Design review of an antibody Fv against an archaeal tetratricopeptide repeat protein

The binder covered a largely helical surface near the N-terminus of an archaeal tetratricopeptide repeat protein, where nonpolar and aromatic side chains lay among charged ones. All structures were computed, and every verdict on binding was a prediction rather than a measurement.

Target sequence, possibly one domain of the protein: MEQENHPLDGDLELKAREARVYVIAGEGYLKERWYSQADSCFYNALLLQPDNLDANLGIGQIHLESRAYAKAAERFQKALDLNPEHTRAQKCYTLAMELNAESKDDHTSSIRRIYEADVSEKTVN

Starting Fv: VH: QVQLLESGAVLARPGTSVKISCKASGFIFRGDQVHWVKQRPGQGLEWIGGNNLDTGETMYDPKFQGRVTITADTSTSTVFMELSSLRSEDTAVYYCARTALFSLQYWGQGTLVTVSS VL: DIQMTQSPSSLSASVGDRVTITCKASQDVRNFLSWYQQKPEKAPKSLIYYAGYLADGVPSRFSGSGSGTDYTLTISSLQPEDFATYYCLQTLPGPYTFGGGTKVEIK

The predicted pose of the binder on its target:
């Protein structure tokens, strides 16, 4: 029986390390608002680890800053499915749902502040 | 498995053009790029340019200004490099290489281009 | 344009020696720095990506380190199959730049 090559085939430890590199690089791009490059990094992390929480958070943030509120909520929900107690995911999910209902585009600074506080906390950790 | 297969060796005269191909197979990550690298006999590696397989965006070393064109056929996953106005210093092996993990992880076997009168 | 200065250009070493090769970039390359091994008449092979991560199948005697403008490839105990030419490459978004190469020869 032939088997197709899949990104998850092979050494799971190697895939986790590679996904982490994509997450690190993606977070660097996102911090500087290079959204296209960040998106590609997080997507590649998810190809390697479909349940990567940080990659889902990254994509969700890109969607929030792009005012794609429904898509952002979907990504933050996936993060909450993986860790229901994740504080940033809870806040960002609630914000995305509220903004989707209001269809406003003047909340960019609030969205960015939540992200920067979370990143600052992880860096000290 | 990811593989890059380049077209065969070329013998060309000065002032003409050459077009070589690089067929990519296997799994492709988003934002993958195919790059072309020149190596003259006994010399180091020199980056020529690259093509983003998703967007079609291209980029070139200014050193090759106006002489190199990189194109892609996404339906066949094939990237082409055309080098015009050939000179003797263009005699080299030309590698295609594909990005992953912010590096050139996969390499073609190389295409020898010989430019002689 | 980002310039990459790789040193030394060549070195002679014996099996078992510790070998260190450096690359200096003209500006911060933010760990978008990789190392390659090339043997005569063969395509280059990836060794190290993102400054310090080993490519799949690369022996642990190879290591990469550094940040900013200064990066190092180390071979902790040189083996017979390690006699080759080594190159660094910066891969920041934009044009890429190879170092000039380091030929590691048997003493």
């Amino acid at each position: 029986m032939e088997q197709e090559n899949h990104p998850l085939d092979g050494d799971l430890e190697l895939k986790a390390r590679e996904a982490r590199v994509y997450v690190i690089a993606g977070e660097g791009y996102l911090k500087e608002r290079w959204y296209s490059q960040a998106d590609s990094c997080f997507y590649n992390a998810l190809l390697l680890q479909p349940d990567n929480l940080d990659a889902n958070l990254g994509i969700g943030q890109i969607h929030l800053e792009s005012r794609a509120y429904a898509k952002a909520a979907e990504r933050f929900q996936k993060a909450l499915d993986l860790n229901p107690e994740h504080t940033r995911a809870q806040k960002c999910y609630t914000l995305a749902m509220e903004l989707n209902a209001e269809s406003k585009d003047d909340h960019t600074s609030s969205i960015r502040r939540i992200y920067e506080a979370d990143v600052s906390e992880k860096t000290v950790n | 498995q990811v593989q890059l297969l380049e077209s065969g060796a070329v013998l060309a005269r000065p002032g003409t053009s050459v077009k070589i191909s690089c067929k990519a197979s296997g799994f492709i990550f988003r934002g993958d790029q195919v790059h072309w690298v020149k190596q003259r006999p006994g010399q180091g590696l020199e980056w020529i340019g690259g093509n983003n397989l998703d967007t079609g965006e291209t980029m070139y070393d200014p050193k090759f200004q106006g002489r190199v064109t990189i194109t892609a056929d996404t339906s066949t996953s094939t990237v082409f490099m055309e080098l015009s106005s050939l000179r003797s210093e263009d005699t080299a092996v030309y590698y295609c290489a594909r990005t992953a993990l912010f590096s050139l992880q996969y390499w073609g076997q190389g295409t020898l281009v010989t430019v002689s009168s | 344009d980002i310039q990459m200065t790789q040193s030394p250009s060549s070195l002679s070493a014996s099996v078992g020696d510790r070998v260190t090769i450096t690359c200096k970039a003209s500006q911060d390359v933010r760990n978008f720095l990789s190392w390659y091994q090339q043997k005569p008449e063969k395509a280059p092979k990836s060794l190290i990506y993102y400054a310090g991560y080993l490519a799949d199948g690369v022996p642990s005697r190879f290591s990469g380190s550094g940040s900013g403008t200064d990066y190092t490839l180390t071979i902790s105990s040189l083996q017979p199959e390690d006699f080759a030419t080594y190159y660094c490459l910066q891969t920041l978004p934009g044009p890429y730049t190879f170092g000039g190469g380091t030929k590691v020869e048997i003493k």

Residues are numbered sequentially along each chain, not by an antibody scheme. Binder residues carry VH or VL. Each variant was built on the running best, initially the starting Fv, and compared with it.

1. VH F27S replaced a CDR-H1 phenylalanine that had no steady contact with the target. The takeaway was that predicted binding held steady, and the change was not kept. VH Ser27 also stayed clear, while VL Tyr50 gained target Ala25 and VL Pro93 lost target Tyr29. The ring apparently contributed little.

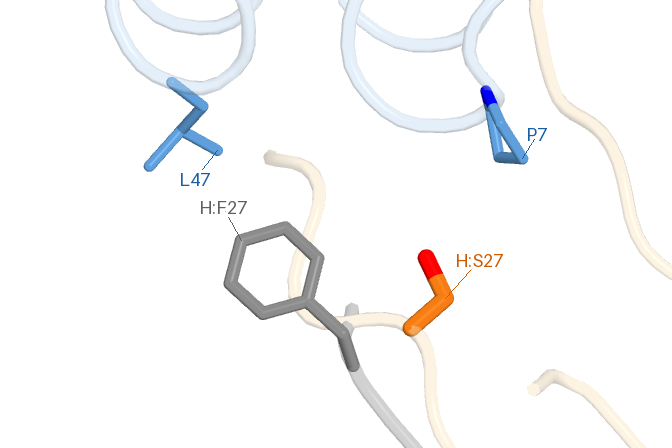
VH F27S near target Pro7 and Leu47, with the old side chain gray, the new one orange and target residues blue. Here and below, any dashes link polar atoms that lie close in one sampled model; the text follows the consensus of the predictions, so the two can differ.

2. VL Y53W enlarged a CDR-L2 ring that lay against target Arg17 and Val21. With this change, the binder was predicted to hold the target far less firmly. No reliable pose emerged. Tryptophan is bulkier than tyrosine and lacks its hydroxyl, so being aromatic was probably not enough to fit here.

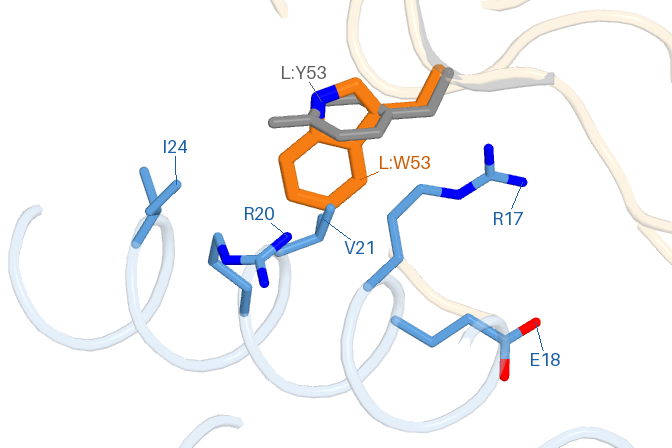
VL Y53W laid onto the earlier pose, with target Arg17, Glu18, Arg20, Val21 and Ile24.

3. VL F32P, Y53R and D56G altered residues that touched target Tyr29, Arg17 with Val21, and Leu14, respectively. Modelled binding dropped sharply, and the binder could not be placed with confidence. Losing the rings and bringing a positive charge toward target Arg17 were plausible costs, but no single change could be blamed.

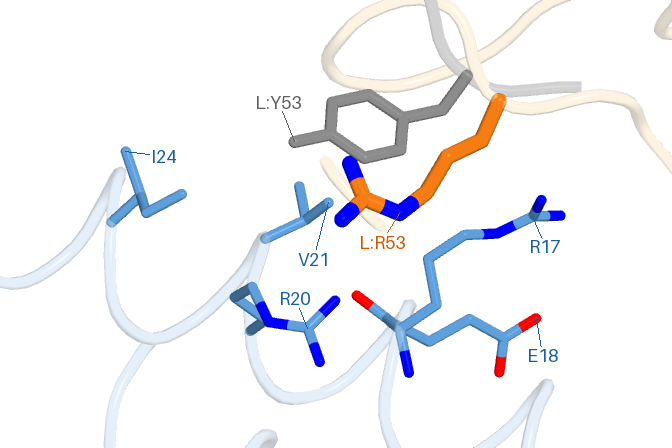
VL Y53R laid onto the earlier pose, with target Arg17, Glu18, Arg20, Val21 and Ile24.

4. VL Y53Q put a flexible amide in place of the ring against target Arg17 and Val21. The variant was dropped, as it was predicted to bind worse. The binder adopted a different pose, with VL Gln53 against target Ala68. Since tryptophan had also fared poorly, the original site seemed to suit tyrosine's particular size and flat face.

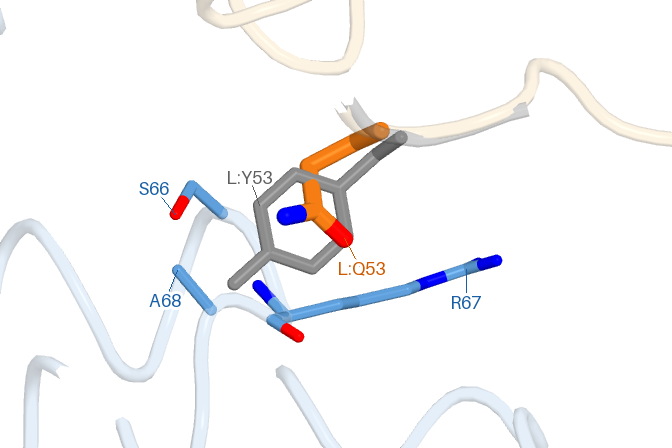
VL Y53Q with the old binder laid onto the new pose, near target Ser66, Arg67 and Ala68.

5. VL Y49G removed a framework side chain that rested on target Val21. Here the takeaway was a severe deterioration in predicted binding. The model found no dependable pose. Glycine probably left the nonpolar valine uncovered and may have deprived the neighbouring CDR-L2 of support.

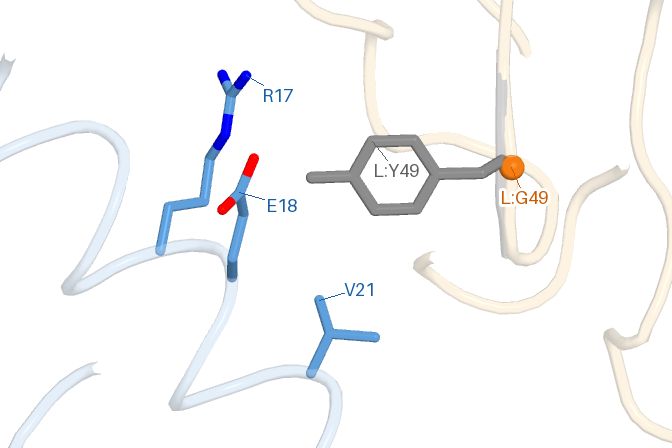
VL Y49G laid onto the earlier pose, with target Arg17, Glu18 and Val21.

6. VL P93L changed the CDR-L3 proline that touched target Tyr29. With leucine there, the binder's computed hold was far weaker, and its placement was uncertain. Proline restricts the backbone and offers a compact ring to aromatic partners, so leucine may have disturbed either the loop's shape or its fit.

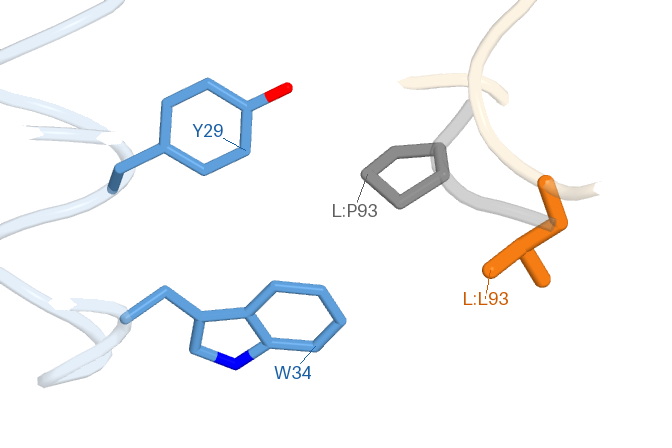
VL P93L beside target Tyr29 and Trp34.

7. VH F27L and R30K were tried together. VH Phe27 had no steady partner, whereas VH Arg30 formed a salt bridge with target Asp39, lay against Ser40 and Tyr43, and made a backbone hydrogen bond to Asn44. Binding held steady, per the model, and neither change was kept. VH Leu27 stayed out of contact, VH Lys30 retained all but the Ser40 contact, and VL Tyr50 gained target Ala25. Another long, positive side chain could apparently do the arginine's job.

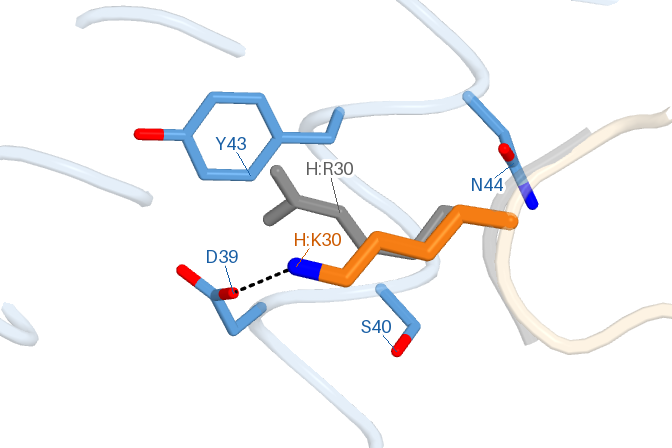
VH R30K among target Asp39, Ser40, Tyr43 and Asn44.

8. VL R30D reversed the charge of a CDR-L1 residue that formed a salt bridge with target Glu32. The variant brought no predicted gain or loss and was set aside. VL Asp30 had no steady partner, and other contacts rearranged: VH Phe102 traded target Val21 for Tyr29, VL Phe32 traded target Tyr29 for Ala25, VL Leu92 gained target Tyr29, and VL Asp56 lost target Leu14. The salt bridge was either worth little or offset by this repacking.

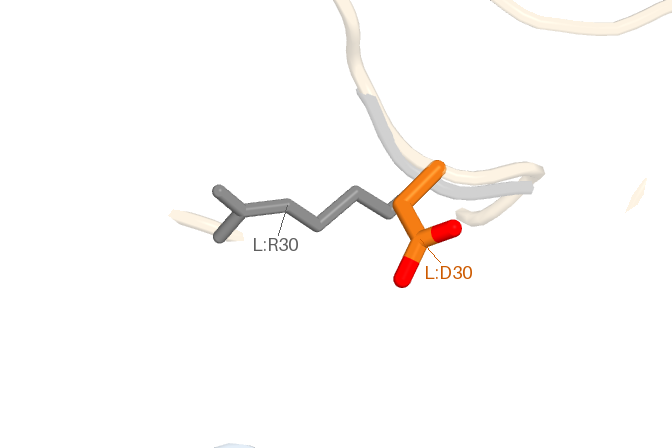
VL R30D with the old binder laid onto the new pose and no target residue close enough to draw.

9. VH F27V and F29Y changed a ring with no steady contact and one that lay across target Asn44, Leu47 and Leu48. The takeaway was that predicted binding improved, and this became the running best. VH Tyr29 kept the same partners, and VH Val27 had none. VL Tyr50 gained target Ala25, but had also done so in variants 1 and 7 without benefit. The contacts therefore did not explain the gain, and neither change was tested alone.

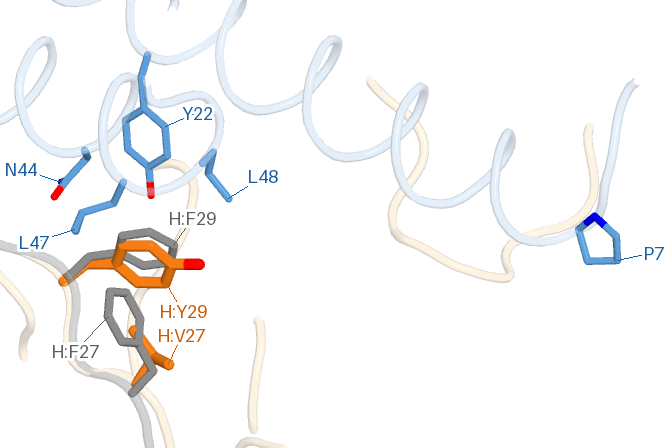
VH F29Y and F27V with target Pro7, Tyr22, Asn44, Leu47 and Leu48.

10. VL Y49I substituted a branched aliphatic side chain for the ring on target Val21. With it, the binder was expected to hold the target much less firmly. VL Ile49 made no steady contact, and VL Tyr50 lost target Ile24, although VH Leu101 picked up target Val21. Taken with the glycine result, this suggested that the position needed tyrosine's reach and shape, beyond simple hydrophobicity.

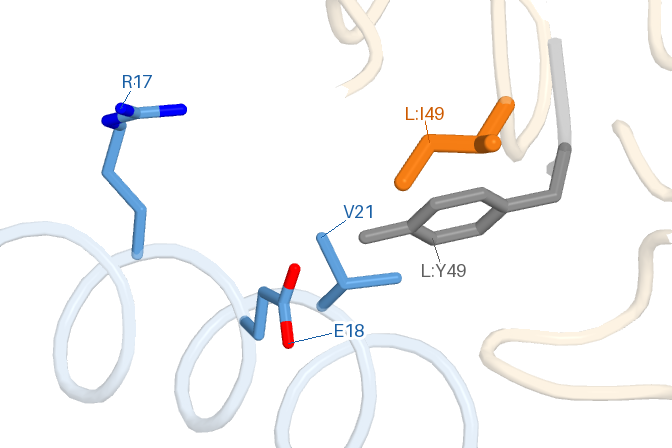
VL Y49I near target Arg17, Glu18 and Val21.

11. VH T99E and VL R30K changed a CDR-H3 residue with no steady contact and the arginine paired with target Glu32. Modelled binding stayed about level, so the running best stood. Neither new side chain engaged the target consistently. As in variant 8, the salt bridge disappeared at no evident net cost.

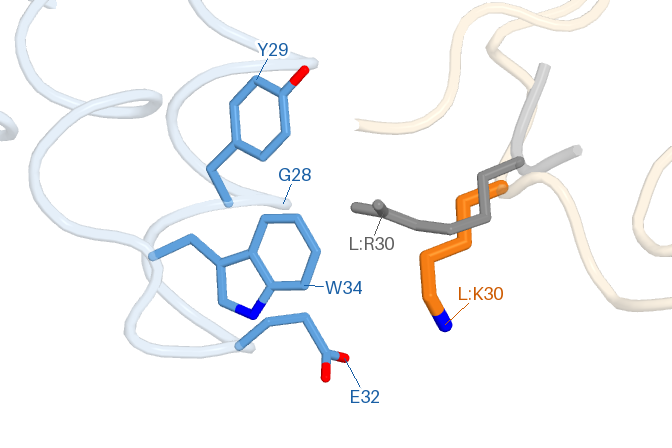
VL R30K near target Gly28, Tyr29, Glu32 and Trp34.

12. VH R30G and VL Y49Q removed the arginine that engaged target Asp39, Ser40, Tyr43 and Asn44, along with the ring on target Val21. The variant was discarded, with far worse predicted binding and no trustworthy pose. Earlier replacements of VL Tyr49 had been very costly alone, so this result could not establish how much the arginine mattered.

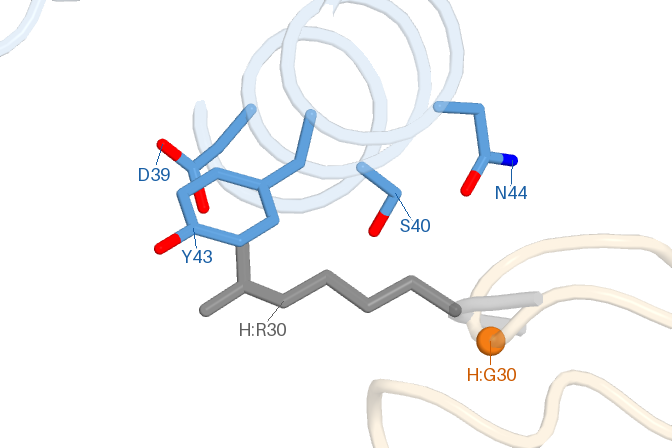
VH R30G among target Asp39, Ser40, Tyr43 and Asn44.

13. VH F102P, VH Q105K and VL Y96A came together. VH Phe102 had contacted target Val21, Tyr22, Ala25 and Cys41, while the other two had no steady partners. The takeaway was better predicted binding, and all three entered the running best. The pose shifted: VH Pro102 kept only target Ala25, VH Lys105 grazed target Glu18, and VL Ala96 remained out of contact. VH Leu101 moved to target Cys41, giving up Glu18 and Tyr22, including its backbone hydrogen bond. VH Tyr29 gained target Tyr22, and VL Arg30 added side-chain packing against target Glu32. Less bulk and a stiffer CDR-H3 may have allowed a better seating, but the credit belonged to the set.

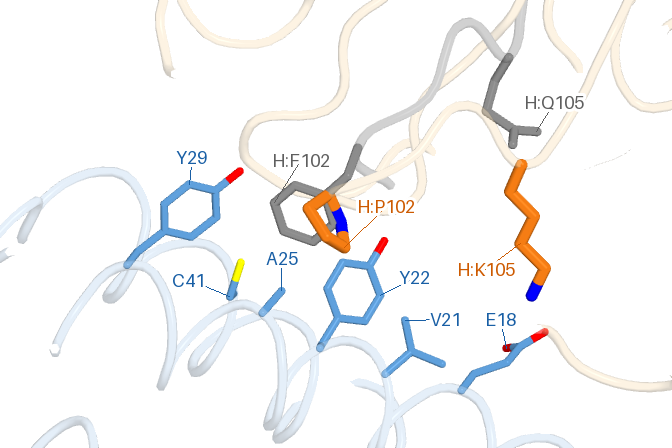
VH F102P and Q105K with target Glu18, Val21, Tyr22, Ala25, Tyr29 and Cys41.

14. VL R30K, this time alone, replaced the arginine that now both lay against target Glu32 and paired with its charge. The binder was predicted to hold the target just as firmly, and arginine stayed. VL Lys30 preserved both interactions and also reached target Trp34. The two positive side chains appeared interchangeable here.

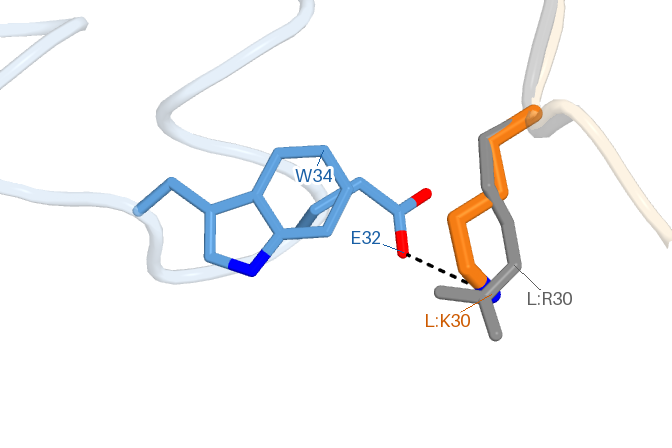
VL R30K beside target Glu32 and Trp34.

15. VH L101M, VH P102Y and VL R30L altered residues touching target Cys41, Ala25 and Glu32, respectively. Computed binding fell steeply, and no pose could be assigned with confidence. A large ring at VH 102 may no longer have fitted the shifted interface, although the methionine and the lost charge could also have contributed.

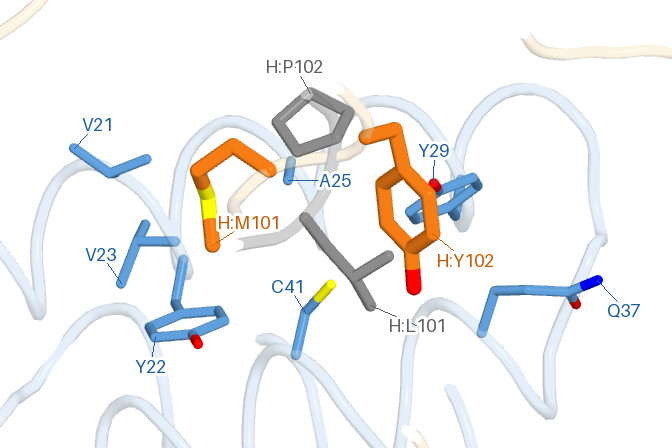
VH L101M and P102Y laid onto the earlier pose, with target Val21, Tyr22, Ala25, Tyr29, Gln37 and Cys41.

16. VH Y29F, VL F32L and VL P93Y were combined. VH Tyr29 had touched target Tyr22, Asn44 and Leu48; VL Phe32, target Gly28, Tyr29 and Trp34; and VL Pro93, target Trp34. The variant was dropped for much worse predicted binding. In a different pose, VH Phe29 had no steady contact, VL Leu32 met target Ile24 and Ala25, and VL Tyr93 met target Lys31. Disrupting the rings around target Trp34 was a plausible cause, consistent with variant 6, but was not isolated.

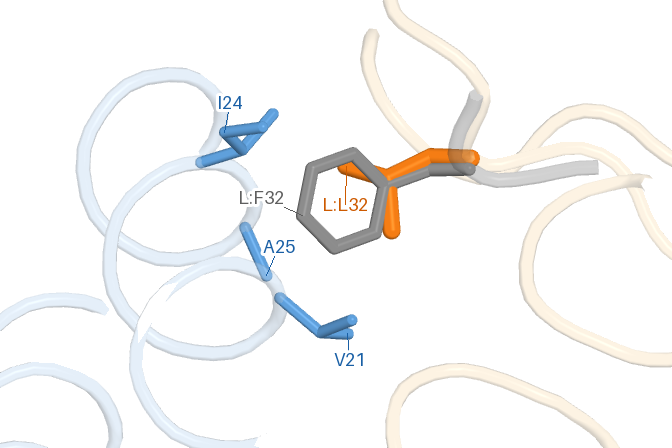
VL F32L with the old binder laid onto the new pose, near target Val21, Ile24 and Ala25.

17. VH T99F put an aromatic ring at a CDR-H3 position with no steady target contact. The takeaway was improved predicted binding, and the change was kept. VH Phe99 only brushed target Tyr29, but VH Pro102 now lay against that tyrosine too. The ring may have helped indirectly, by filling space and positioning the loop.

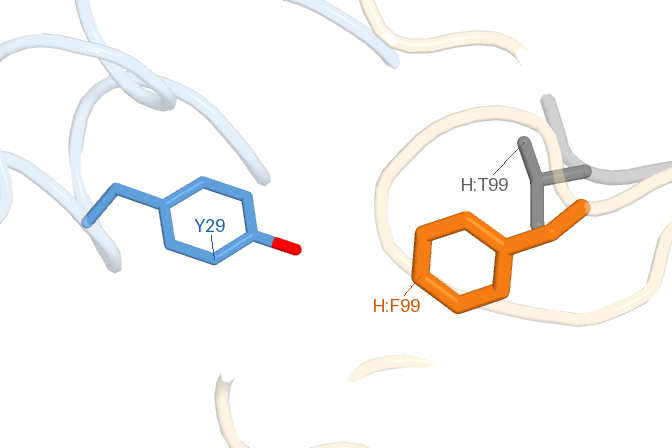
VH T99F near target Tyr29.

Variant 17 was the best design overall, with a confidently modelled interface and far better predicted binding than the start. It carried VH F27V, F29Y, T99F, F102P and Q105K, plus VL Y96A.

Final Fv: VH: QVQLLESGAVLARPGTSVKISCKASGVIYRGDQVHWVKQRPGQGLEWIGGNNLDTGETMYDPKFQGRVTITADTSTSTVFMELSSLRSEDTAVYYCARFALPSLKYWGQGTLVTVSS VL: DIQMTQSPSSLSASVGDRVTITCKASQDVRNFLSWYQQKPEKAPKSLIYYAGYLADGVPSRFSGSGSGTDYTLTISSLQPEDFATYYCLQTLPGPATFGGGTKVEIK

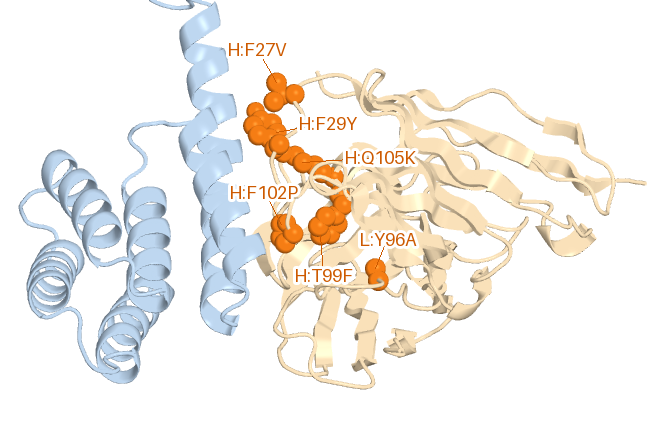
The final complex, with the target pale blue, the binder pale orange and side chains that differ from the start shown as orange spheres.

The predictions favored nonpolar and aromatic cover along the target's helices. The clearest preferences were for tyrosine at VL 49 and VL 53, which finished against target Val21 with Ile24, and Ile24, respectively, and for proline at VL 93. That proline joined VL Phe32 and Leu92 around target Trp34, while VL Phe32 and Tyr50 covered target Gly28. In CDR-H3, the favored combination was phenylalanine at VH 99, leucine at VH 101 and proline at VH 102, gathered around target Tyr29, with the leucine reaching target Cys41 and the proline target Ala25. VH Tyr29 supplied a ring across target Asn44, Leu47 and Leu48.

Among charged positions, the predictions accepted arginine or lysine at VH 30, facing target Asp39. The salt bridge from VL 30 to target Glu32 seemed dispensable in the earlier pose, and the one from VL Asp56 to target Arg17 was never tested separately. VH 27 tolerated varied side chains. The predictions argued against shrinking VL Tyr49, making VL Tyr53 larger or more polar, and replacing VL Pro93. Less certainly, since both appeared only in combinations, they disfavored removing the VL Phe32 ring or returning a large ring to VH 102.